# Nanobody substitutions at the surface of a lipocalin-like protein

The nanobody covers a stretch of β-sheet and the adjoining loops on a lipocalin-like domain-containing protein from Pseudomonadota. This surface mixes acidic and basic side chains with nonpolar patches of proline, valine, leucine and methionine. Nothing here has been assayed: the structures and the effects on binding are all computed.

Target sequence: MTMDTLEGIWRLVESQAWDEHDRPLPAPYGAHPIGTLVLTQGRMLAALCNGDNDRADGSPRAYSSYGGVYRFREPTLEVIVDLASDRSRIGSTQVREVVLMDERRILLRPPRRQYGSAIQRRELLWERAWTPGTP

Starting nanobody: EVQLVESGGGLVQAGGSLRLSCAASGFTIRDSELDWYRQAPGKQRVVVASILHSDIRNYSNSVKGRFTISRDNAKNTVYLQMNSLKPEDTAVYYCAAHRIRGRRRLSDRYWGQGTQVTVSS

The predicted pose of the binder on its target:
Amino acid sequence: MTMDTLEGIWRLVESQAWDEHDRPLPAPYGAHPIGTLVLTQGRMLAALCNGDNDRADGSPRAYSSYGGVYRFREPTLEVIVDLASDRSRIGSTQVREVVLMDERRILLRPPRRQYGSAIQRRELLWERAWTPGTP
Amino acid sequence: EVQLVESGGGLVQAGGSLRLSCAASGFTIRDSELDWYRQAPGKQRVVVASILHSDIRNYSNSVKGRFTISRDNAKNTVYLQMNSLKPEDTAVYYCAAHRIRGRRRLSDRYWGQGTQVTVSS
């Protein structure tokens, strides 16, 4: 199986963030992130959230989803977004650098971006859950 | 041994230009994110420009339109072209690299020793 195709289903394993001073920030999706990334037939859909236990304050979990037509030309993944939880992303092109960590894992690295009150660098580790052509 | 060595700093009048270089050894910059940070007197070090392995570039708002990050993979060197310099750009400039590995067991972040840029009014 080559890693020059991203097609398949991927599960979120880890999220990491740093501020503009290169200081670590709390993990964007908590200690127990939940996420699914689907890439098939030129389309991508991702949904991810904080899977930690709820707190009594009732605040919403960190959650993000987006999807659209994708193109992958290693190391660059581009998604022309037609669906997103953040409405400002709809109609934009979202870009991720893809790092092939090993045979089953990739790291997705977006450009630095404002998240809430801070500009952050983020890395999302994904593990392959399903490979095309398997049951 | 991994090394990053910055050069090209100096004294320049406001409105002038400088080009910083960062020569890398012990690894190939093609497979890395390369950043320029700066640290003004009494301030924390802050990123001003980045270039990803994919050649996607990012700039802080304070330098956007005036600074350009680039790299030459054949020379294993990253550059920062700084135009329209202002006294506020006075700082020690640091080159940094985050090496991308095929296995994530080691997350390597490397820093140069810095080069001083002083912009006089």

Numbering is sequential along each chain and follows no antibody scheme. In the starting model, binder CDR1 faces target R109 and R112, CDR2 lies against target P75, V95, E97 and P111, and CDR3 reaches target D22 and V99. The binder's framework meets the target loop from E20 to R23. Each variant is compared with its parent, the best design up to that point.

## E33R

With E33R in CDR1, the binder's hold on the target is predicted to loosen sharply. Binder E33 forms salt bridges with target R109 and R112, whereas the variant cannot be placed reliably on the target. The charge reversal probably turns attraction into repulsion.

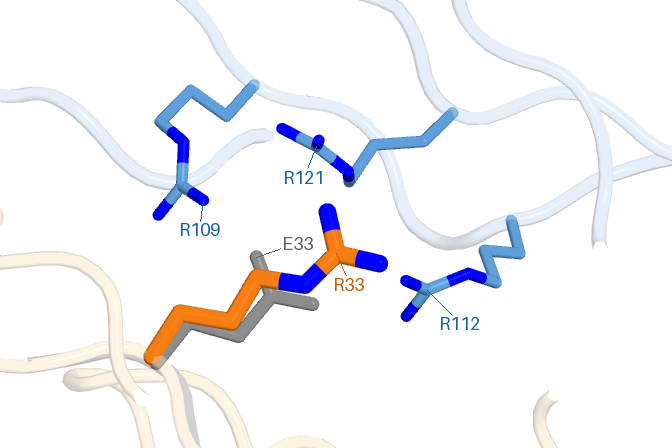
E33R is overlaid on the parent's pose near target R109, R112 and R121, with the old side chain gray, the new one orange and target residues blue. These views use one predicted model apiece and draw its polar contacts as dashes; the text follows the consensus of the predictions, so the two can differ.

## H53W/I56L

Following H53W/I56L in CDR2, the modelled complex is much less stable. In the parent, binder H53 rests against target P75 and E97, with a backbone hydrogen bond to the latter, while binder I56 lies on target V95 and P111. The variant has no dependable pose. Added bulk or altered branching may spoil the fit, but the effects cannot be separated.

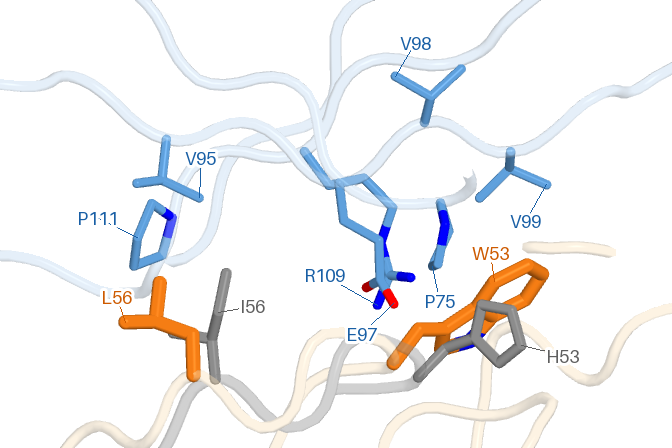
H53W/I56L is shown with target residues including P75, V95, E97 and P111.

## R103A/R104N

The predicted effect of R103A/R104N in CDR3 is a reduction in binding. Both binder arginines only graze target M101, and R104 also brushes target E14. The variant's placement is uncertain, and such light contacts do not explain the loss.

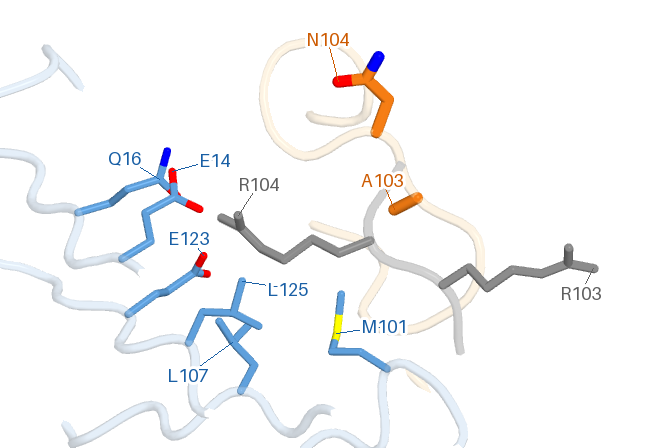
R103A/R104N is overlaid on the parent's pose near target E14, Q16 and M101.

## R104V

When R104V is present alone, the binder's grip is expected to weaken greatly. Valine replaces a long cationic side chain on the fringe of target E14 and M101, and no clear binding geometry emerges. Longer-range attraction to target E14 might contribute to the arginine's value.

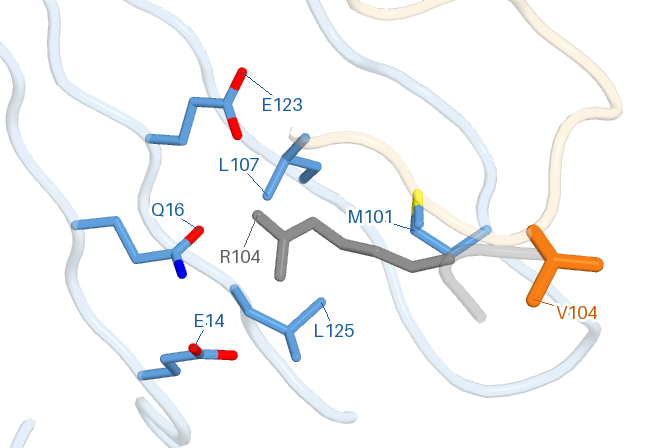
R104V is overlaid on the parent's pose near target E14, M101 and L107.

## S54G/H98F

After S54G/H98F, the computed complex is less stable. Binder S54 in CDR2 sits against target E97 and shares a backbone hydrogen bond with it, while binder H98 in CDR3 skims target R109, R121 and E123. The variant's contacts cannot be assigned. A looser CDR2 backbone or a nonpolar ring among charged groups could each be responsible.

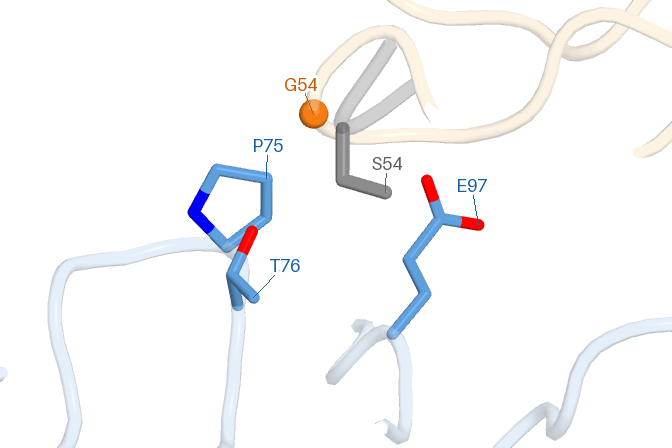
S54G is overlaid on the parent's pose beside target P75, T76 and E97.

## E33D/R104M

Judged against the parent, E33D/R104M brings a large reduction in predicted binding. No trustworthy pose results. Aspartate keeps the charge of binder E33 but may be too short to bridge target R109 and R112, while methionine removes the charge near target E14. Since replacing binder R104 alone is already costly, the loss cannot be pinned on the shorter acid.

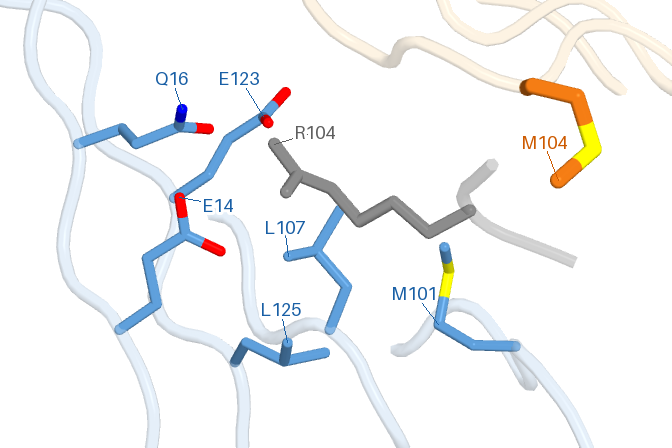
R104M is overlaid on the parent's pose near target E14, Q16 and M101.

## R103Q

Provided R103Q is present, the binder's hold is predicted to loosen. Glutamine remains polar but lacks the charge of binder R103, which has only marginal contact with target M101. The variant's position on the target is unresolved, leaving the cause unclear.

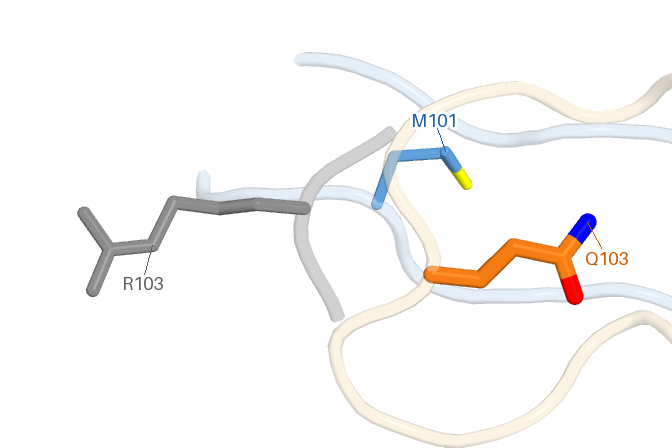
R103Q is overlaid on the parent's pose next to target M101.

## R105S

Following R105S in CDR3, the modelled complex is much more stable. Binder R105 has no persistent partner, and serine only brushes target M101. Elsewhere, binder L52 gains packing against target P111, binder I100 meets target P75, and binder R101 forms a salt bridge with target E74, although binder N58 loses its hydrogen bond to the backbone of target R112. The benefit seems indirect, with the small neutral residue perhaps letting the loop settle differently. This variant becomes the parent.

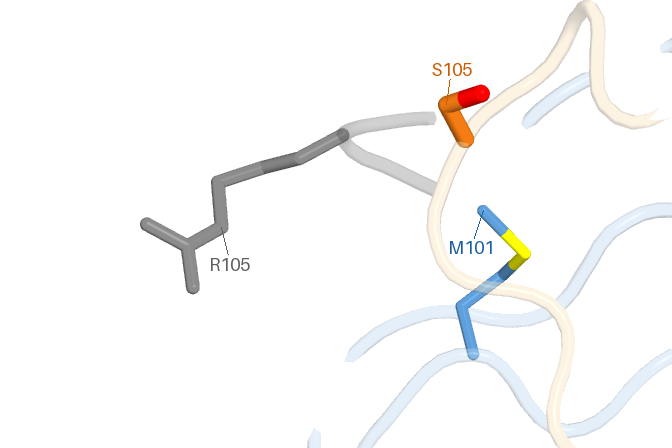
R105S is shown beside target M101.

## R109N

The computed effect of R109N in CDR3 is weaker binding. Binder R109 forms a salt bridge with target D22 despite lying near the like charges of target R112 and R121. Asparagine offers D22 a hydrogen bond instead. New hydrogen bonds appear elsewhere, but the salt bridges from binder E33 to target R109 and from binder R101 to target E74 disappear. The lost charge pairing apparently outweighs any relief from repulsion.

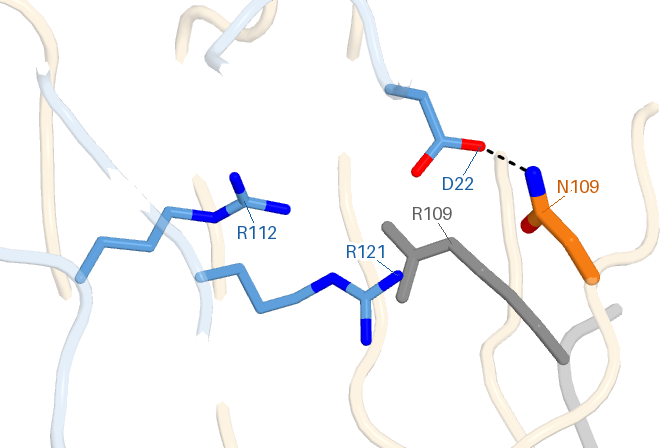
Binder R109N is shown with target D22, R112 and R121.

## L52K/R109D

With L52K/R109D, the binder's grip is expected to slacken greatly. The variant finds no well-defined pose. Lysine puts a charge where binder L52 in CDR2 lies against target E97 and P111, and aspartate confronts target D22 with an acid in place of its salt-bridge partner. Either change could be harmful.

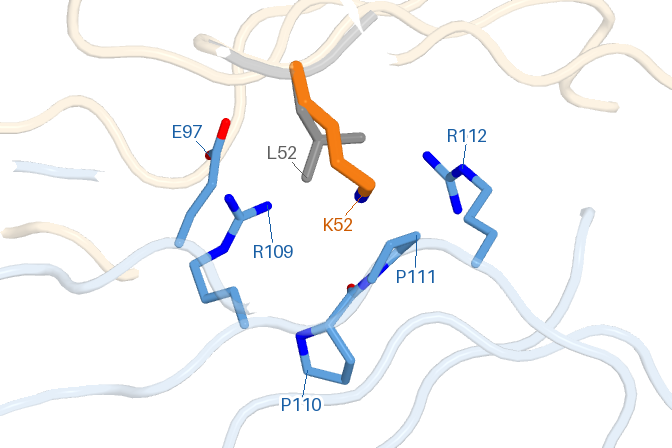
L52K is overlaid on the parent's pose near target E97, R109, P110, P111 and R112.

## N58A

After N58A in CDR2, the predicted complex is less stable. Asparagine and alanine both make only glancing contact with target P111 and R112, but the binder shifts. Its S54 settles against target P75 and E97, while its Y37 loses a hydrogen bond to target R112. Binder L52 and I100 also lose their packing against target P111 and P75, respectively. The asparagine may therefore help set the binder's orientation.

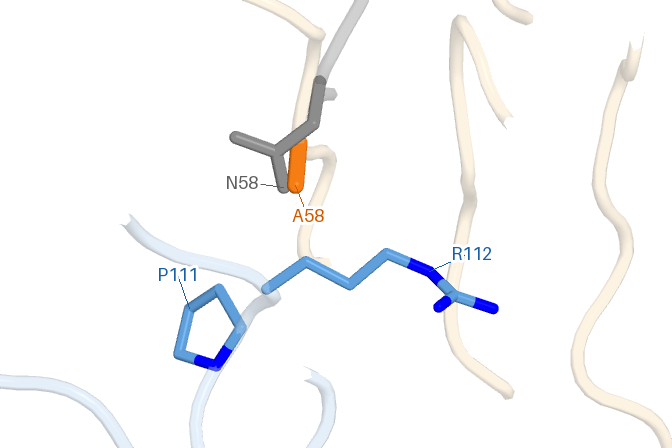
N58A is shown beside target P111 and R112.

## I100Y/R104L

Relative to the parent, I100Y/R104L in CDR3 causes a large drop in computed binding. Binder I100 lies against target P75, E97 and V99, whereas tyrosine covers target V99, L107 and R109 and hydrogen-bonds to that arginine. Leucine at binder position 104 loses the faint contact with target M101. The drop agrees with other replacements of binder R104, though the tyrosine's own effect is unknown.

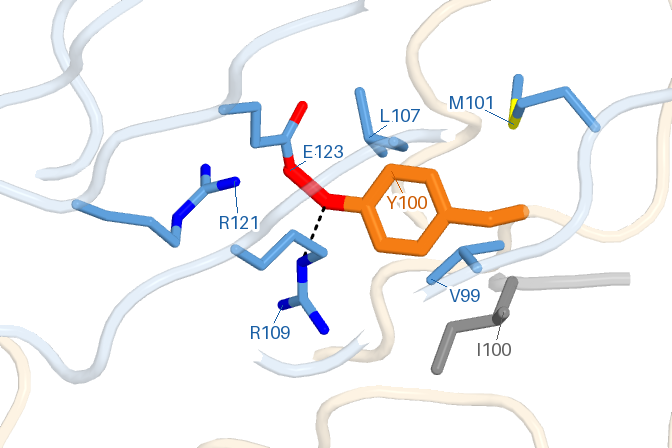
I100Y is shown near target V99, L107 and R109, with the parent overlaid on the variant's pose.

## L52F

Provided L52F is present, the binder's hold is predicted to tighten. Leucine contacts target E97 and P111, and phenylalanine extends that coverage to target V95 and P110. The larger ring probably fills this mostly nonpolar patch more completely. Binder R99 also gains packing against target L107 and R109, while binder I100 loses it at target P75 and V99. L52F is carried forward with R105S.

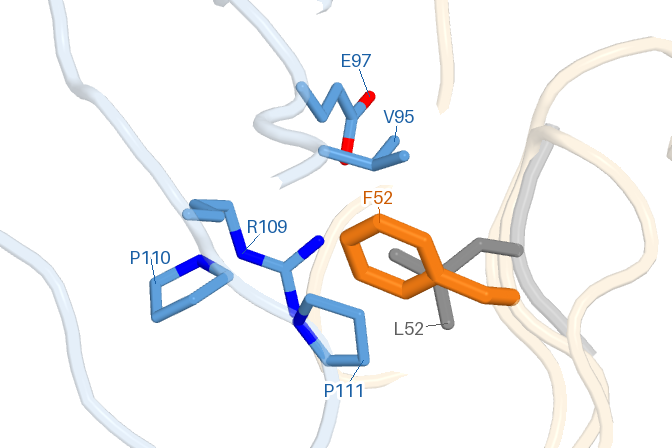
L52F is shown with target V95, E97, P110 and P111.

## D31N/R99E

Following D31N/R99E, the modelled complex is far less stable. Binder D31 in CDR1 grazes target P75 and E97, and asparagine still grazes P75. Binder R99 in CDR3 lies along target L107 and R109 and forms a salt bridge with target E123, whereas glutamate makes no lasting contact. The charge reversal is the likelier cause, although it is not tested alone.

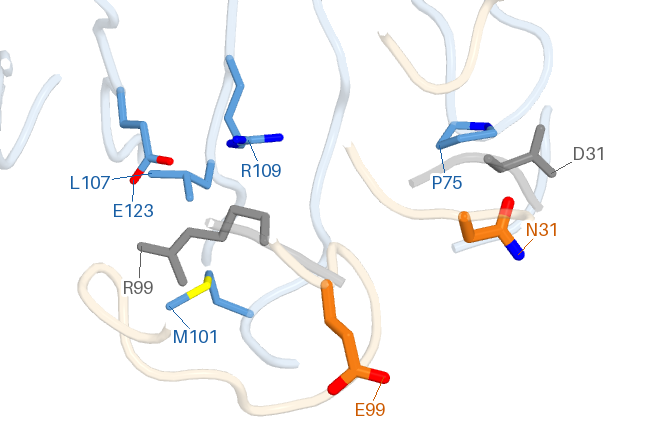
D31N/R99E is shown with target P75, L107, R109 and E123.

## R109N on the L52F/R105S parent

On this parent, the predicted effect of R109N is a large reduction in binding. The salt bridge to target D22 again becomes a hydrogen bond, and binder E33 again loses its bridge to target R109. Binder R99 also loses packing against target L107 and E123, although binder L106 gains it at target E14 and Q16. A loss in both backgrounds suggests that target D22 prefers a cationic partner.

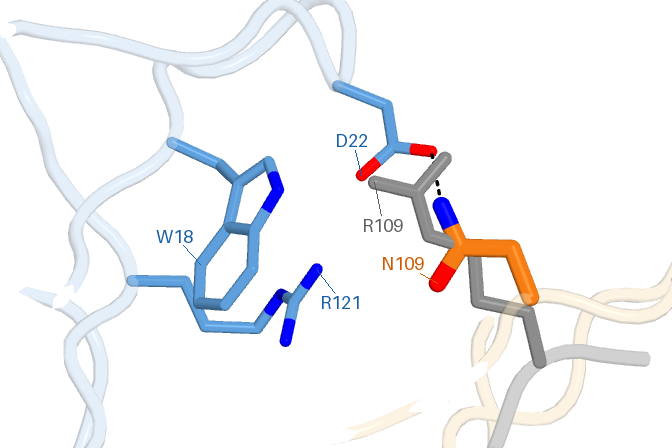
Binder R109N is shown with target W18, D22 and R121.

## R101S/L106R

With R101S/L106R in CDR3, the binder's grip is expected to strengthen. Serine gives up binder R101's salt bridge with target E74 and its contact with target P75. Arginine at binder position 106 preserves the leucine's packing against target M101 and adds a salt bridge with target E14, despite the nearby charge of target R105. Binder R99 now pairs with target E97 and rests on target V99. The new pairings plausibly outweigh the loss, but neither substitution is isolated. Both pass into the parent.

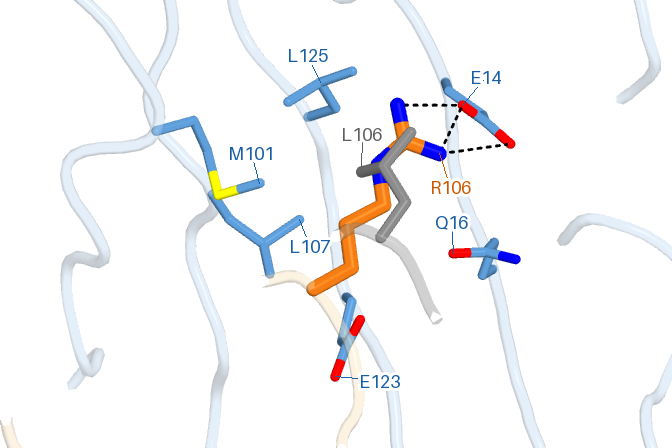
L106R is shown with target residues including E14, Q16 and M101.

## F52S

After F52S, the computed complex is much less stable. The binder's ring covers target V95, P110 and P111, while serine maintains no contact. Binder R99 also loses its salt bridge with target E97 and its packing against target V99. Together with L52F, this suggests that the patch rewards a large hydrophobic side chain.

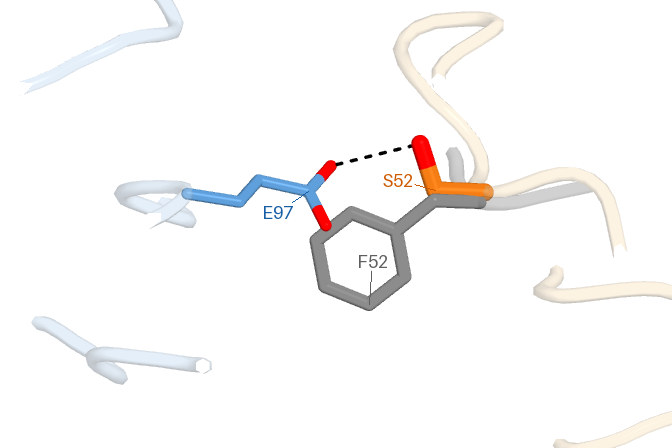
F52S is shown near target E97, with the parent overlaid on the variant's pose.

## D35Y/R99L

Judged against the parent, D35Y/R99L greatly reduces predicted binding. Binder D35 in CDR1 forms a salt bridge with target R112, and binder R99 forms one with target E97 while lying along target V99 and R109. Neither replacement can preserve its charge pair, which may explain why the variant has no reliable placement. Their separate contributions are unknown.

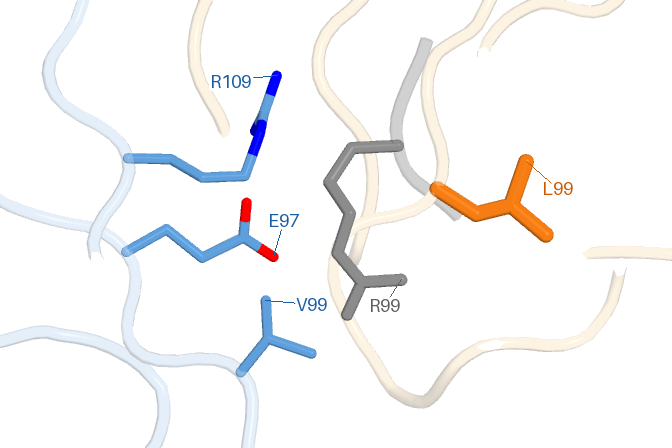
R99L is overlaid on the parent's pose near target E97, V99 and R109.

## L52F/R101S/R105S/L106R

The best design of the series carries L52F/R101S/R105S/L106R. It is predicted to bind far better than the starting nanobody, and its interface is modelled with confidence.

Final nanobody: EVQLVESGGGLVQAGGSLRLSCAASGFTIRDSELDWYRQAPGKQRVVVASIFHSDIRNYSNSVKGRFTISRDNAKNTVYLQMNSLKPEDTAVYYCAAHRISGRRSRSDRYWGQGTQVTVSS

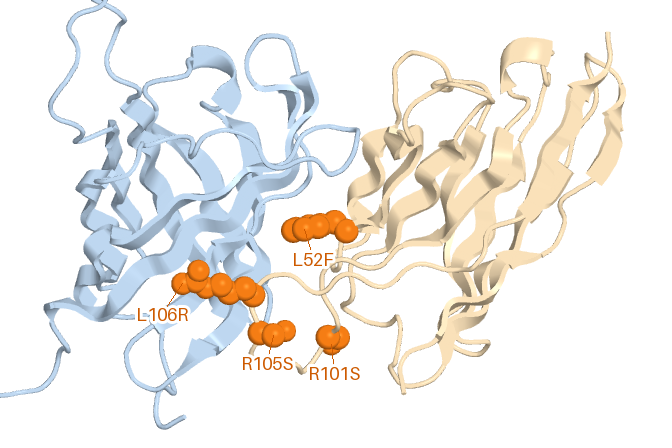
The whole final complex shows the target in pale blue and the binder in pale orange, with side chains that differ from the start as orange spheres.

The predictions favor a binder that matches this target's charges locally. Acidic residues at binder positions 33 and 35 meet target R112, with E33 also reaching target R109. Arginines at binder positions 99, 106 and 109 pair with target E97, E14 and D22, respectively. Single substitutions support the charges at positions 33 and 109, while the evidence for the others comes from paired changes.

At binder position 52, the models prefer a large hydrophobic side chain, phenylalanine being the best tried, to cover target V95, P110 and P111 alongside binder I56. Binder framework residues Y37, Q44 to V47 and W111 engage the target loop from E20 to R23, though no variant tests them. Within CDR3, the predictions favor serine over arginine at position 105, accept serine at 101 together with R106, and prefer arginine at 103 and 104.

The changes to avoid, by these predictions, are reversing the charge of binder E33, neutralizing binder R109 and placing a small polar residue at position 52. Sparse contact also does not make a position free to change, since replacing binder N58, R103 or R104 lowers predicted binding.